The binder covers a surface made largely of β-strands, where aliphatic side chains form a nonpolar patch bordered by asparagine-rich loops and a polar C-terminal tail. This surface belongs to the thiamine biosynthesis protein ThiS from Flavobacteriaceae, and the binder is a 117-residue nanobody. All structures and binding effects described here are computed predictions, not laboratory measurements.

Target sequence: MITIQVNDKTQTFLENLTVYQLIGQLNIQTNGIAVAVNNDVISKPNWETRELVDQDNILIIKSTQGG

Starting nanobody: EVQLVESGGGLVQPGRSLTLSCAASGFTISSYIMGWYRQAPGKQRELVAAILGGVTLYADSVKGRFTISRDNAKNSIYLQMNSLRPEDTALYYCAAQGVLDLDLLYWGQGTQVTVSS

Predicted starting complex, target first:
């Protein structure tokens, strides 16, 4: 079981998960977002390999706006 | 009424520094993801830096040169821009984004930064 912060909200998961799995479980659309874990930007190709651990602090934000 | 007011833009030479400020009213900045975006002519508006709680995020193109900061007492955020390059030329916007609803966005009117010799 791990406890992490996502956008200042506590989330608890039974097992470790990747950034990709987190985004999927939160039902966040993947286009045009940026993700940082503990102030380290995780590029989209690395979402599937970056494992989250207990006490990780995640920021998810829109990175581009059309127009 | 929600307002974001940017200031501090200007014309500067390459290699110089500028500090942008954004004063927020009508809401408490600590409850939002606060950020700086920029838009160059013909390009999409792109994220430059963001801050929520103890976490920051920077675009790769500005990492190590720009620093976002927050002053909750003044309800303001700042962008310290060092080692400016011509490609940093853009209209810079302050934004507030909802933590639960990423489509909830408030924008300022923008402040122009021009880096030219």
């Amino acid at each position: 079981m791990i406890t992490i912060q996502v956008n200042d909200k506590t989330q608890t998961f039974l097992e470790n998960l990747t950034v990709y799995q987190l985004i999927g479980q939160l039902n966040i659309q993947t286009n045009g977002i940026a993700v940082a874990v503990n102030n380290d930007v995780i590029s989209k190709p690395n979402w599937e390999t970056r494992e989250l651990v207990d006490q990780d602090n995640i920021l998810i934000i829109k990175s581009t706006q059309g127009g | 009424e929600v307002q974001l007011v940017e200031s501090g833009g200007g014309l500067v030479q390459p290699g110089r520094s500028l500090t942008l400020s954004c004063a927020a009213s009508g809401f408490t900045i600590s409850s939002y993801i606060m950020g700086w975006y920029r838009q160059a002519p013909g390009k999409q508006r792109e994220l430059v830096a963001a801050i929520l709680g103890g976490v920051t995020l920077y675009a790769d193109s500005v990492k190590g040169r720009f620093t976002i900061s927050r002053d909750n007492a003044k309800n303001s955020i700042y962008l310290q821009m060092n080692s400016l390059r011509p490609e940093d030329t853009a209209l810079y916007y302050c934004a507030a984004q909802g933590v639960l609803d990423l489509d909830l966005l408030y924008w300022g009117q923008g402040t122009q930064v021009t880096v030219s010799s």

Numbering is sequential along each chain and follows no antibody scheme. In the starting model, the binder's I33 in CDR1 and L52, V55 and L57 in CDR2 cover the patch around target A34, A36, L59 and I61. CDR3 reaches target N7, K9 and K62, while framework residues Y37, R45, L47 and W107 line the target's stretch from I61 to Q65. Each variant changes the binder and is compared with the current lead, the best design up to that point.

Let's talk about L105→E. It makes no real difference to predicted binding. The CDR3 leucine only grazes target Q65, and the glutamate only grazes target K62. Opposite charges could attract here, but no salt bridge forms between them in the model. The starting design remains the current lead.

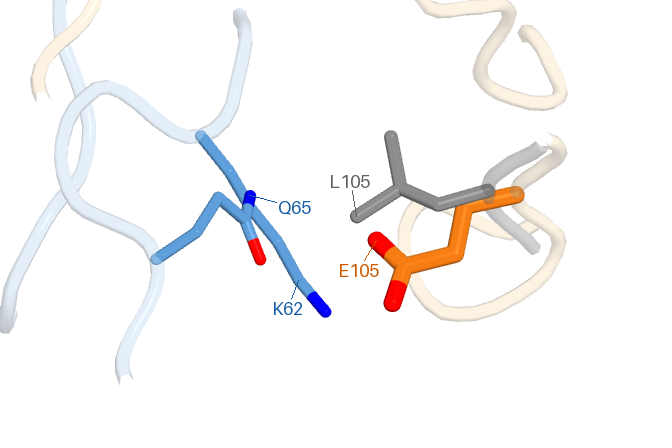
L105→E beside target K62 and Q65, with the old side chain in gray, the new one in orange and target residues in blue. Throughout, dashed lines are the polar contacts of just the one model drawn; a bond that most other predictions lack is treated as absent in the text.

Introduced into this binder, V99→L is a predicted improvement for binding. Both residues hydrogen-bond through their backbone to target N7, so the differences lie elsewhere. Binder L57 picks up target V35, and binder Q97 trades its packing against target K62 for a hydrogen bond to the backbone of target I60. A small resettling of the interface may account for the gain. L99 is carried forward.

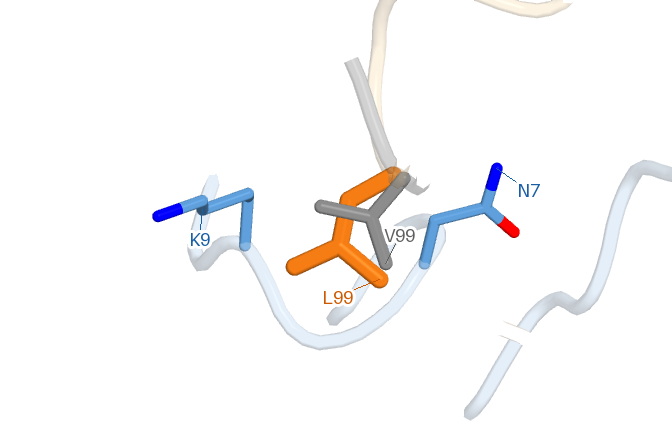
V99→L with target N7 and K9.

L52→A/L105→E improves predicted binding. In CDR2, the smaller alanine keeps target N7 and L59 but lets go of D8, while position 105 again swaps a glancing contact with target Q65 for one with K62. Binder L99 now rests against target N7 and K9, and binder Q97 reverses its earlier trade. Since L105→E alone is neutral in the starting design, the alanine is the likelier cause, perhaps because less bulk lets neighboring residues settle. Both changes enter the current lead.

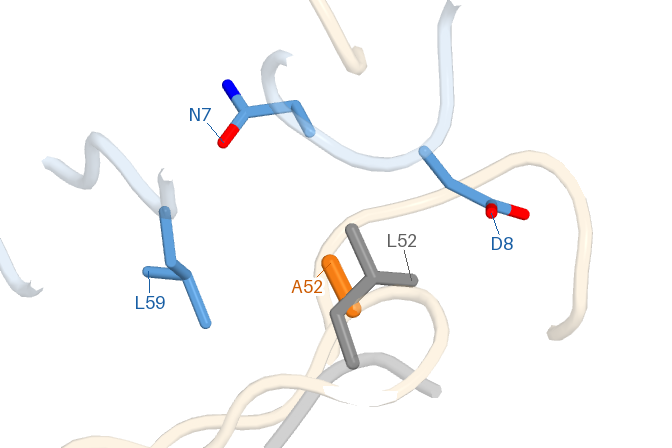
L52→A with target N7, D8 and L59.

Next is the L57→D variant. Predicted verdict: a severely impaired binder. The leucine lies across target A34, V35, A36 and V41, all nonpolar, whereas with aspartate the nanobody cannot be placed reliably on the target. Burying a carboxylate there would strip away its water without offering a partner, which is a plausible cause. L57 stays.

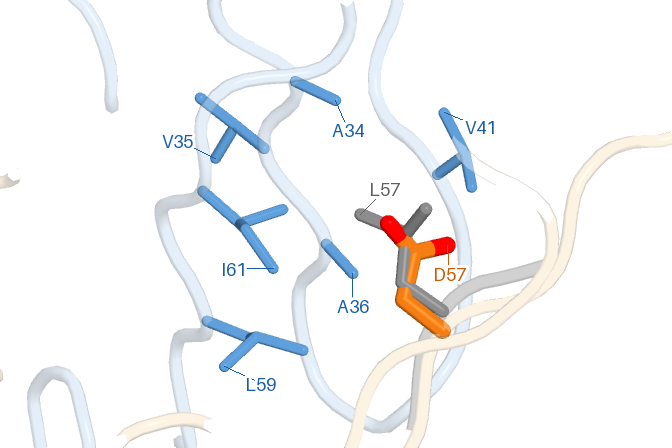
L57→D with target A34, V35, A36, V41, L59 and I61.

Consider V55→M/T56→I. The pair hurts predicted binding. Methionine keeps valine's contacts with target N57 and L59 and spreads onto A36, N38, N39 and I58. Isoleucine retains the backbone hydrogen bond to target N39 but lacks the hydroxyl through which threonine also bonds to it. Elsewhere, binder A50, L57 and Q97 lose their contacts with target I61, V35 and K62, respectively. These losses may outweigh methionine's wider reach, though neither change can be blamed separately. Neither is kept.

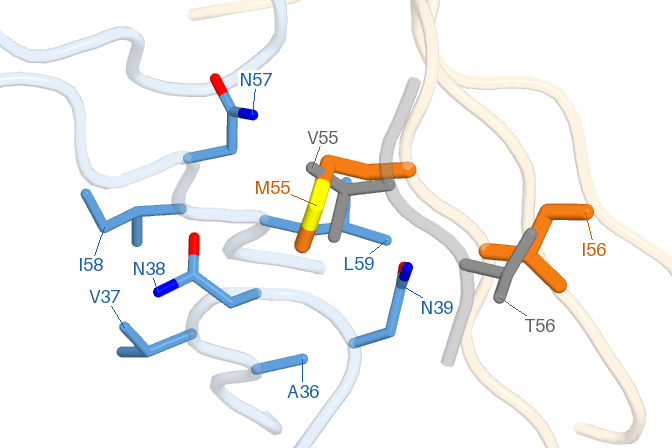
V55→M/T56→I with target A36 to N39 and N57 to L59.

Introduced into the current lead, V55→L/Y58→I is a setback for modelled binding. Leucine adds target I58 to valine's contacts, and binder position 58 only brushes target V41 with either side chain. Contacts also shift in CDR3, where binder D103 loses its salt bridge to target K62 and binder L104 comes to rest against that lysine. The lost charge pair may contribute, but the effects of the two changes cannot be separated. Both are dropped.

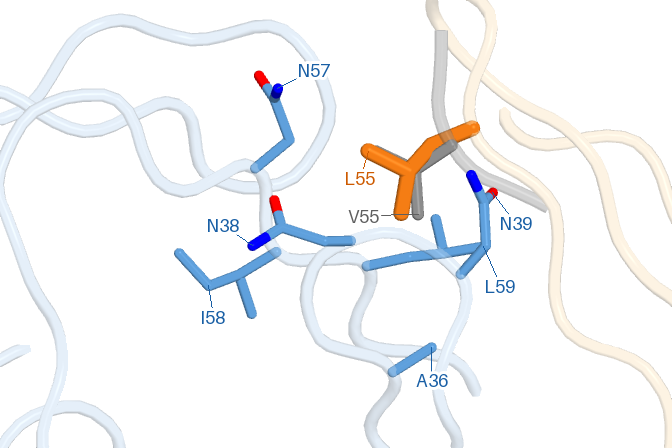
V55→L with target A36, N38, N39, N57, I58 and L59.

I33→H sharply weakens predicted binding. The binder's isoleucine sits against target N7 and I61, and the histidine variant yields no trustworthy model of the complex. A polar ring is probably a poor substitute for an aliphatic side chain beside the nonpolar strands. The current lead keeps I33.

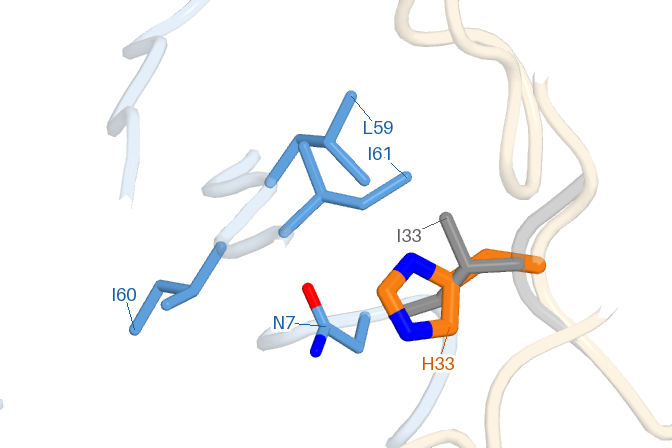
I33→H with target N7, L59, I60 and I61.

For the L99→N variant, the computed verdict is an equivalent binder. Asparagine preserves leucine's backbone hydrogen bond to target N7 and its contacts with N7 and K9, and adds a bond to the backbone of N7. This polar rim seems to accept either chemistry, and the added bond may only repay the cost of taking an amide out of water. L99 is retained.

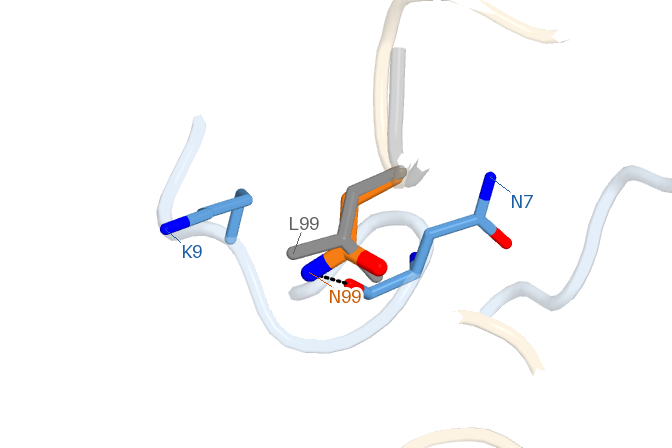
L99→N with target N7 and K9.

Let's turn to L57→I. It is predicted to hurt binding. Isoleucine still meets target A34, A36 and V41, but it loses V35 and reaches L59 instead. The two side chains have the same size and similar hydrophobicity, so the result suggests that shape matters here, with branching next to the backbone fitting less well. The change is not kept.

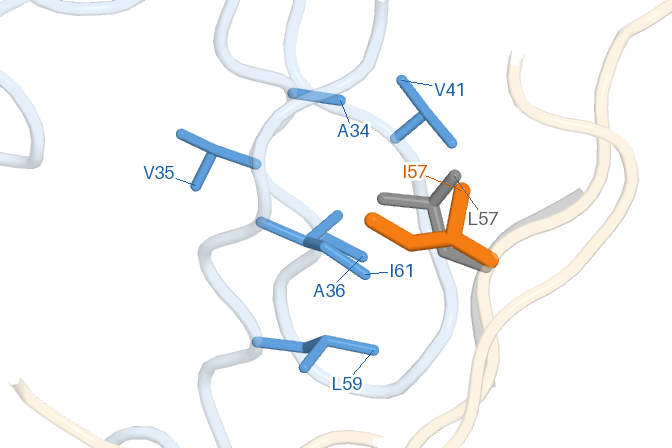
L57→I with target A34, V35, A36, V41, L59 and I61.

In this binder, V55→Y is a neutral change for predicted binding. Valine touches target N57 and L59, while tyrosine leaves L59, lies against N39 and N57, and hydrogen-bonds to the latter. Among other shifts, binder T56 loses its side-chain bond to target N39. Gains and losses appear to cancel, and there is evidently room for a large residue. V55 stays.

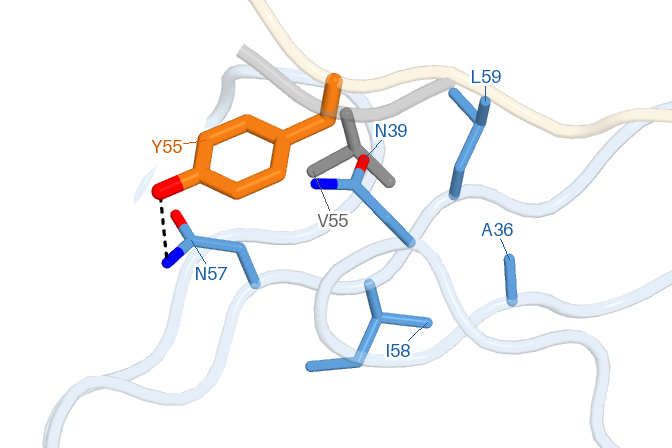
V55→Y with target A36, N39, N57, I58 and L59.

I51→L has no appreciable effect on computed binding. Either residue makes only marginal contact with target L59, so moving the side chain's branch point probably alters little that the target encounters. The current lead is unchanged.

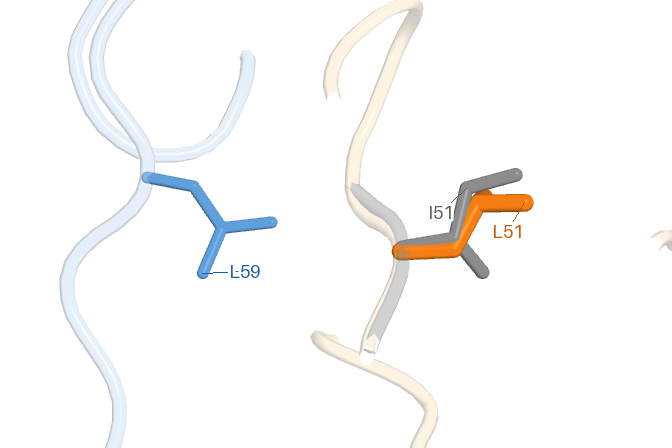
I51→L with target L59.

Next is the G54→S variant. Predicted verdict: an equivalent binder. Glycine skims target N39, and serine skims both N39 and N57 without forming a hydrogen bond to either. Its hydroxyl seems to find no useful partner, and G54 remains.

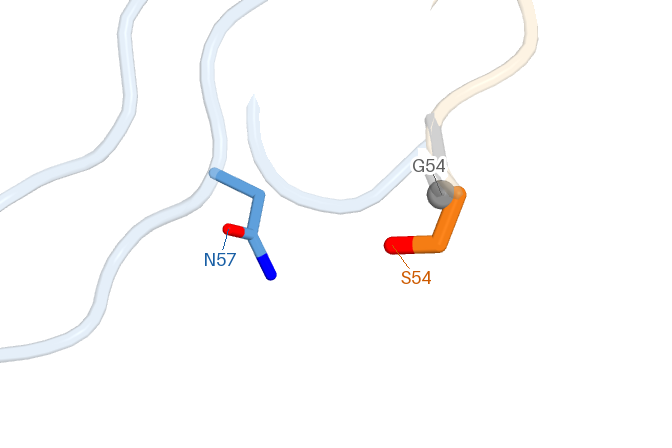
G54→S with target N57.

Let's talk about V55→Q/T56→S. The pair hurts binding in the model. Glutamine keeps valine's contacts and hydrogen-bonds to the target backbone at N38, N39 and N57, as well as to the N57 side chain. Serine keeps the backbone bond to target N39 but, despite its hydroxyl, loses the side-chain bond. In CDR3, L100 leaves target K9, and Q97 and L102 stop packing against target K62 as L104 moves in. New hydrogen bonds thus do not guarantee a gain, though which change does the harm is unresolved. Neither is carried forward.

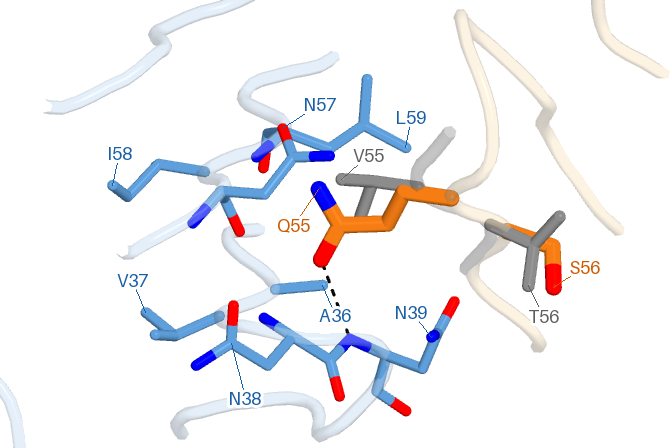
V55→Q/T56→S with target A36 to N39 and N57 to L59.

Introduced into the current lead, G54→K is neutral for predicted binding. Lysine, like glycine, hardly reaches target N39, and no other contact changes. Tolerance of both serine and a long, charged side chain suggests that this position faces solvent. Glycine is kept.

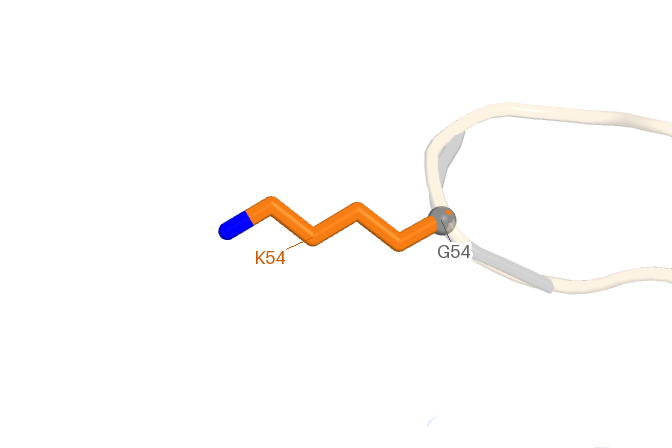
G54→K, with no target residue close enough to be drawn.

G53→V greatly improves predicted binding. Glycine makes only a faint contact with target D8, whereas valine presses against it and forms backbone hydrogen bonds to target D8 and N57. Nearby, binder V55 gains target N39, and binder L57 exchanges target V41 for L59. Valine allows far fewer backbone conformations than glycine, so it may hold CDR2 in a shape suited to these bonds while adding contact surface of its own. This variant becomes the current lead.

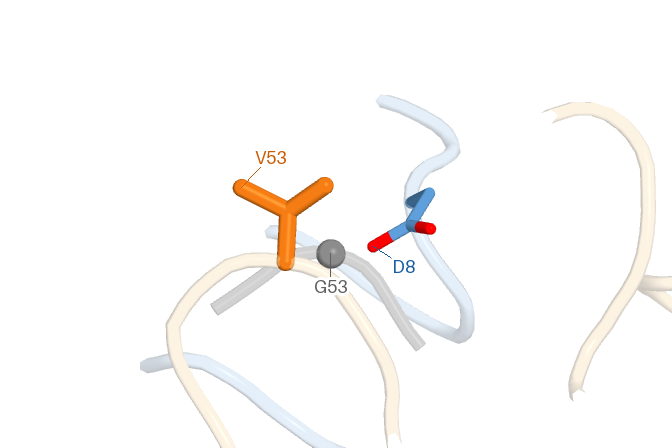
G53→V with target D8.

For the L57→F/L99→I variant, the computed verdict is an impaired binder. Leucine at 57 covers target A34, V35, A36 and L59, but phenylalanine meets only A34 and V41. Isoleucine at 99 holds on to target N7 and loses K9. Binder A50 and A52 also come away from target L59. The rigid ring may lift CDR2 off the strands, which would fit the sensitivity of position 57 to shape, but the change at 99 could share the blame. Both are dropped.

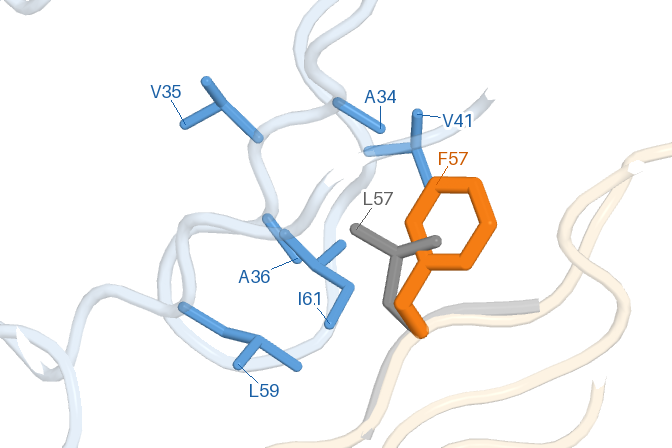
L57→F with target A34, V35, A36, V41, L59 and I61.

Consider I33→N. It is predicted to hurt binding badly. Both side chains contact target N7, so the direct contact does not explain the drop. Around it, binder L47 loses target I61 and binder A50 and A52 lose target L59, although binder D103 regains its salt bridge to target K62. Together with the histidine result, this suggests that isoleucine supports the surrounding nonpolar packing in a way these polar residues cannot. I33 stays.

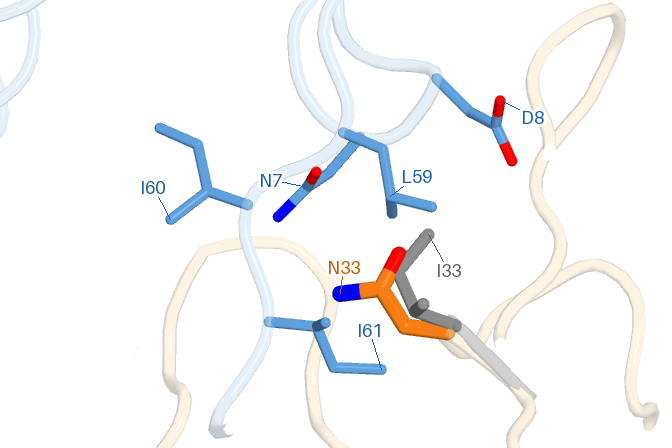
I33→N with target N7, D8, L59, I60 and I61.

Introduced into this binder, V53→I is a neutral change for modelled binding. Isoleucine reproduces valine's contact with target D8 and its backbone hydrogen bonds to target D8 and N57. Both residues are β-branched, and the extra carbon appears to add nothing. V53 is retained.

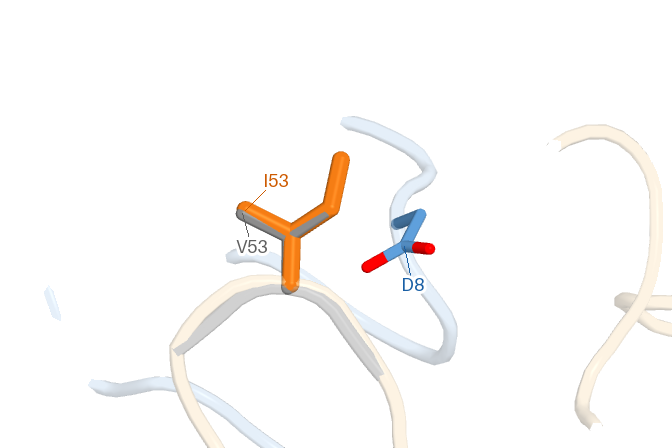
V53→I with target D8.

The best design overall carries L52→A/G53→V/V99→L/L105→E. Its interface is modelled with confidence, and it is predicted to bind far better than the starting nanobody.

Final sequence: EVQLVESGGGLVQPGRSLTLSCAASGFTISSYIMGWYRQAPGKQRELVAAIAVGVTLYADSVKGRFTISRDNAKNSIYLQMNSLRPEDTALYYCAAQGLLDLDLEYWGQGTQVTVSS

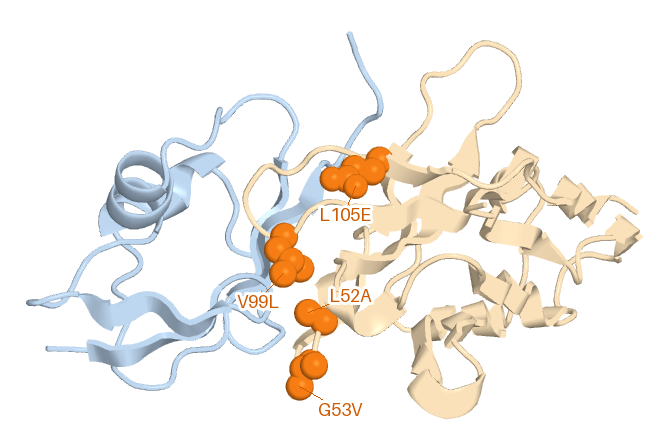
The whole final complex, with the target in pale blue, the binder in pale orange and the side chains that differ from the start as orange spheres.

Against this target, the predictions favor closely fitted aliphatic side chains over the nonpolar strands, with backbone hydrogen bonds to the polar residues around them. Binder position 57 does best with leucine, lying on target A34, V35, A36 and L59, and binder position 33 does best with isoleucine. The largest gain comes from replacing glycine at binder position 53, beside target D8, where valine and isoleucine serve about equally. A small residue at binder position 52 probably helps, and at 99 leucine is favored over valine, with asparagine a comparable alternative. Binder Y37, R45, L47, Q97 and W107 hold the target's last strand and tail in the model, although no variant tests them.

The predictions argue most strongly against polar replacements at binder position 33 and a negative charge at binder position 57, where even isoleucine falls short. They also favor keeping V55 and T56: tyrosine at 55 is tolerated, but every paired change involving that position does worse despite adding contacts. The changes tried alone at binder positions 51, 54 and 105, which scarcely reach the target, leave predicted binding about where it is.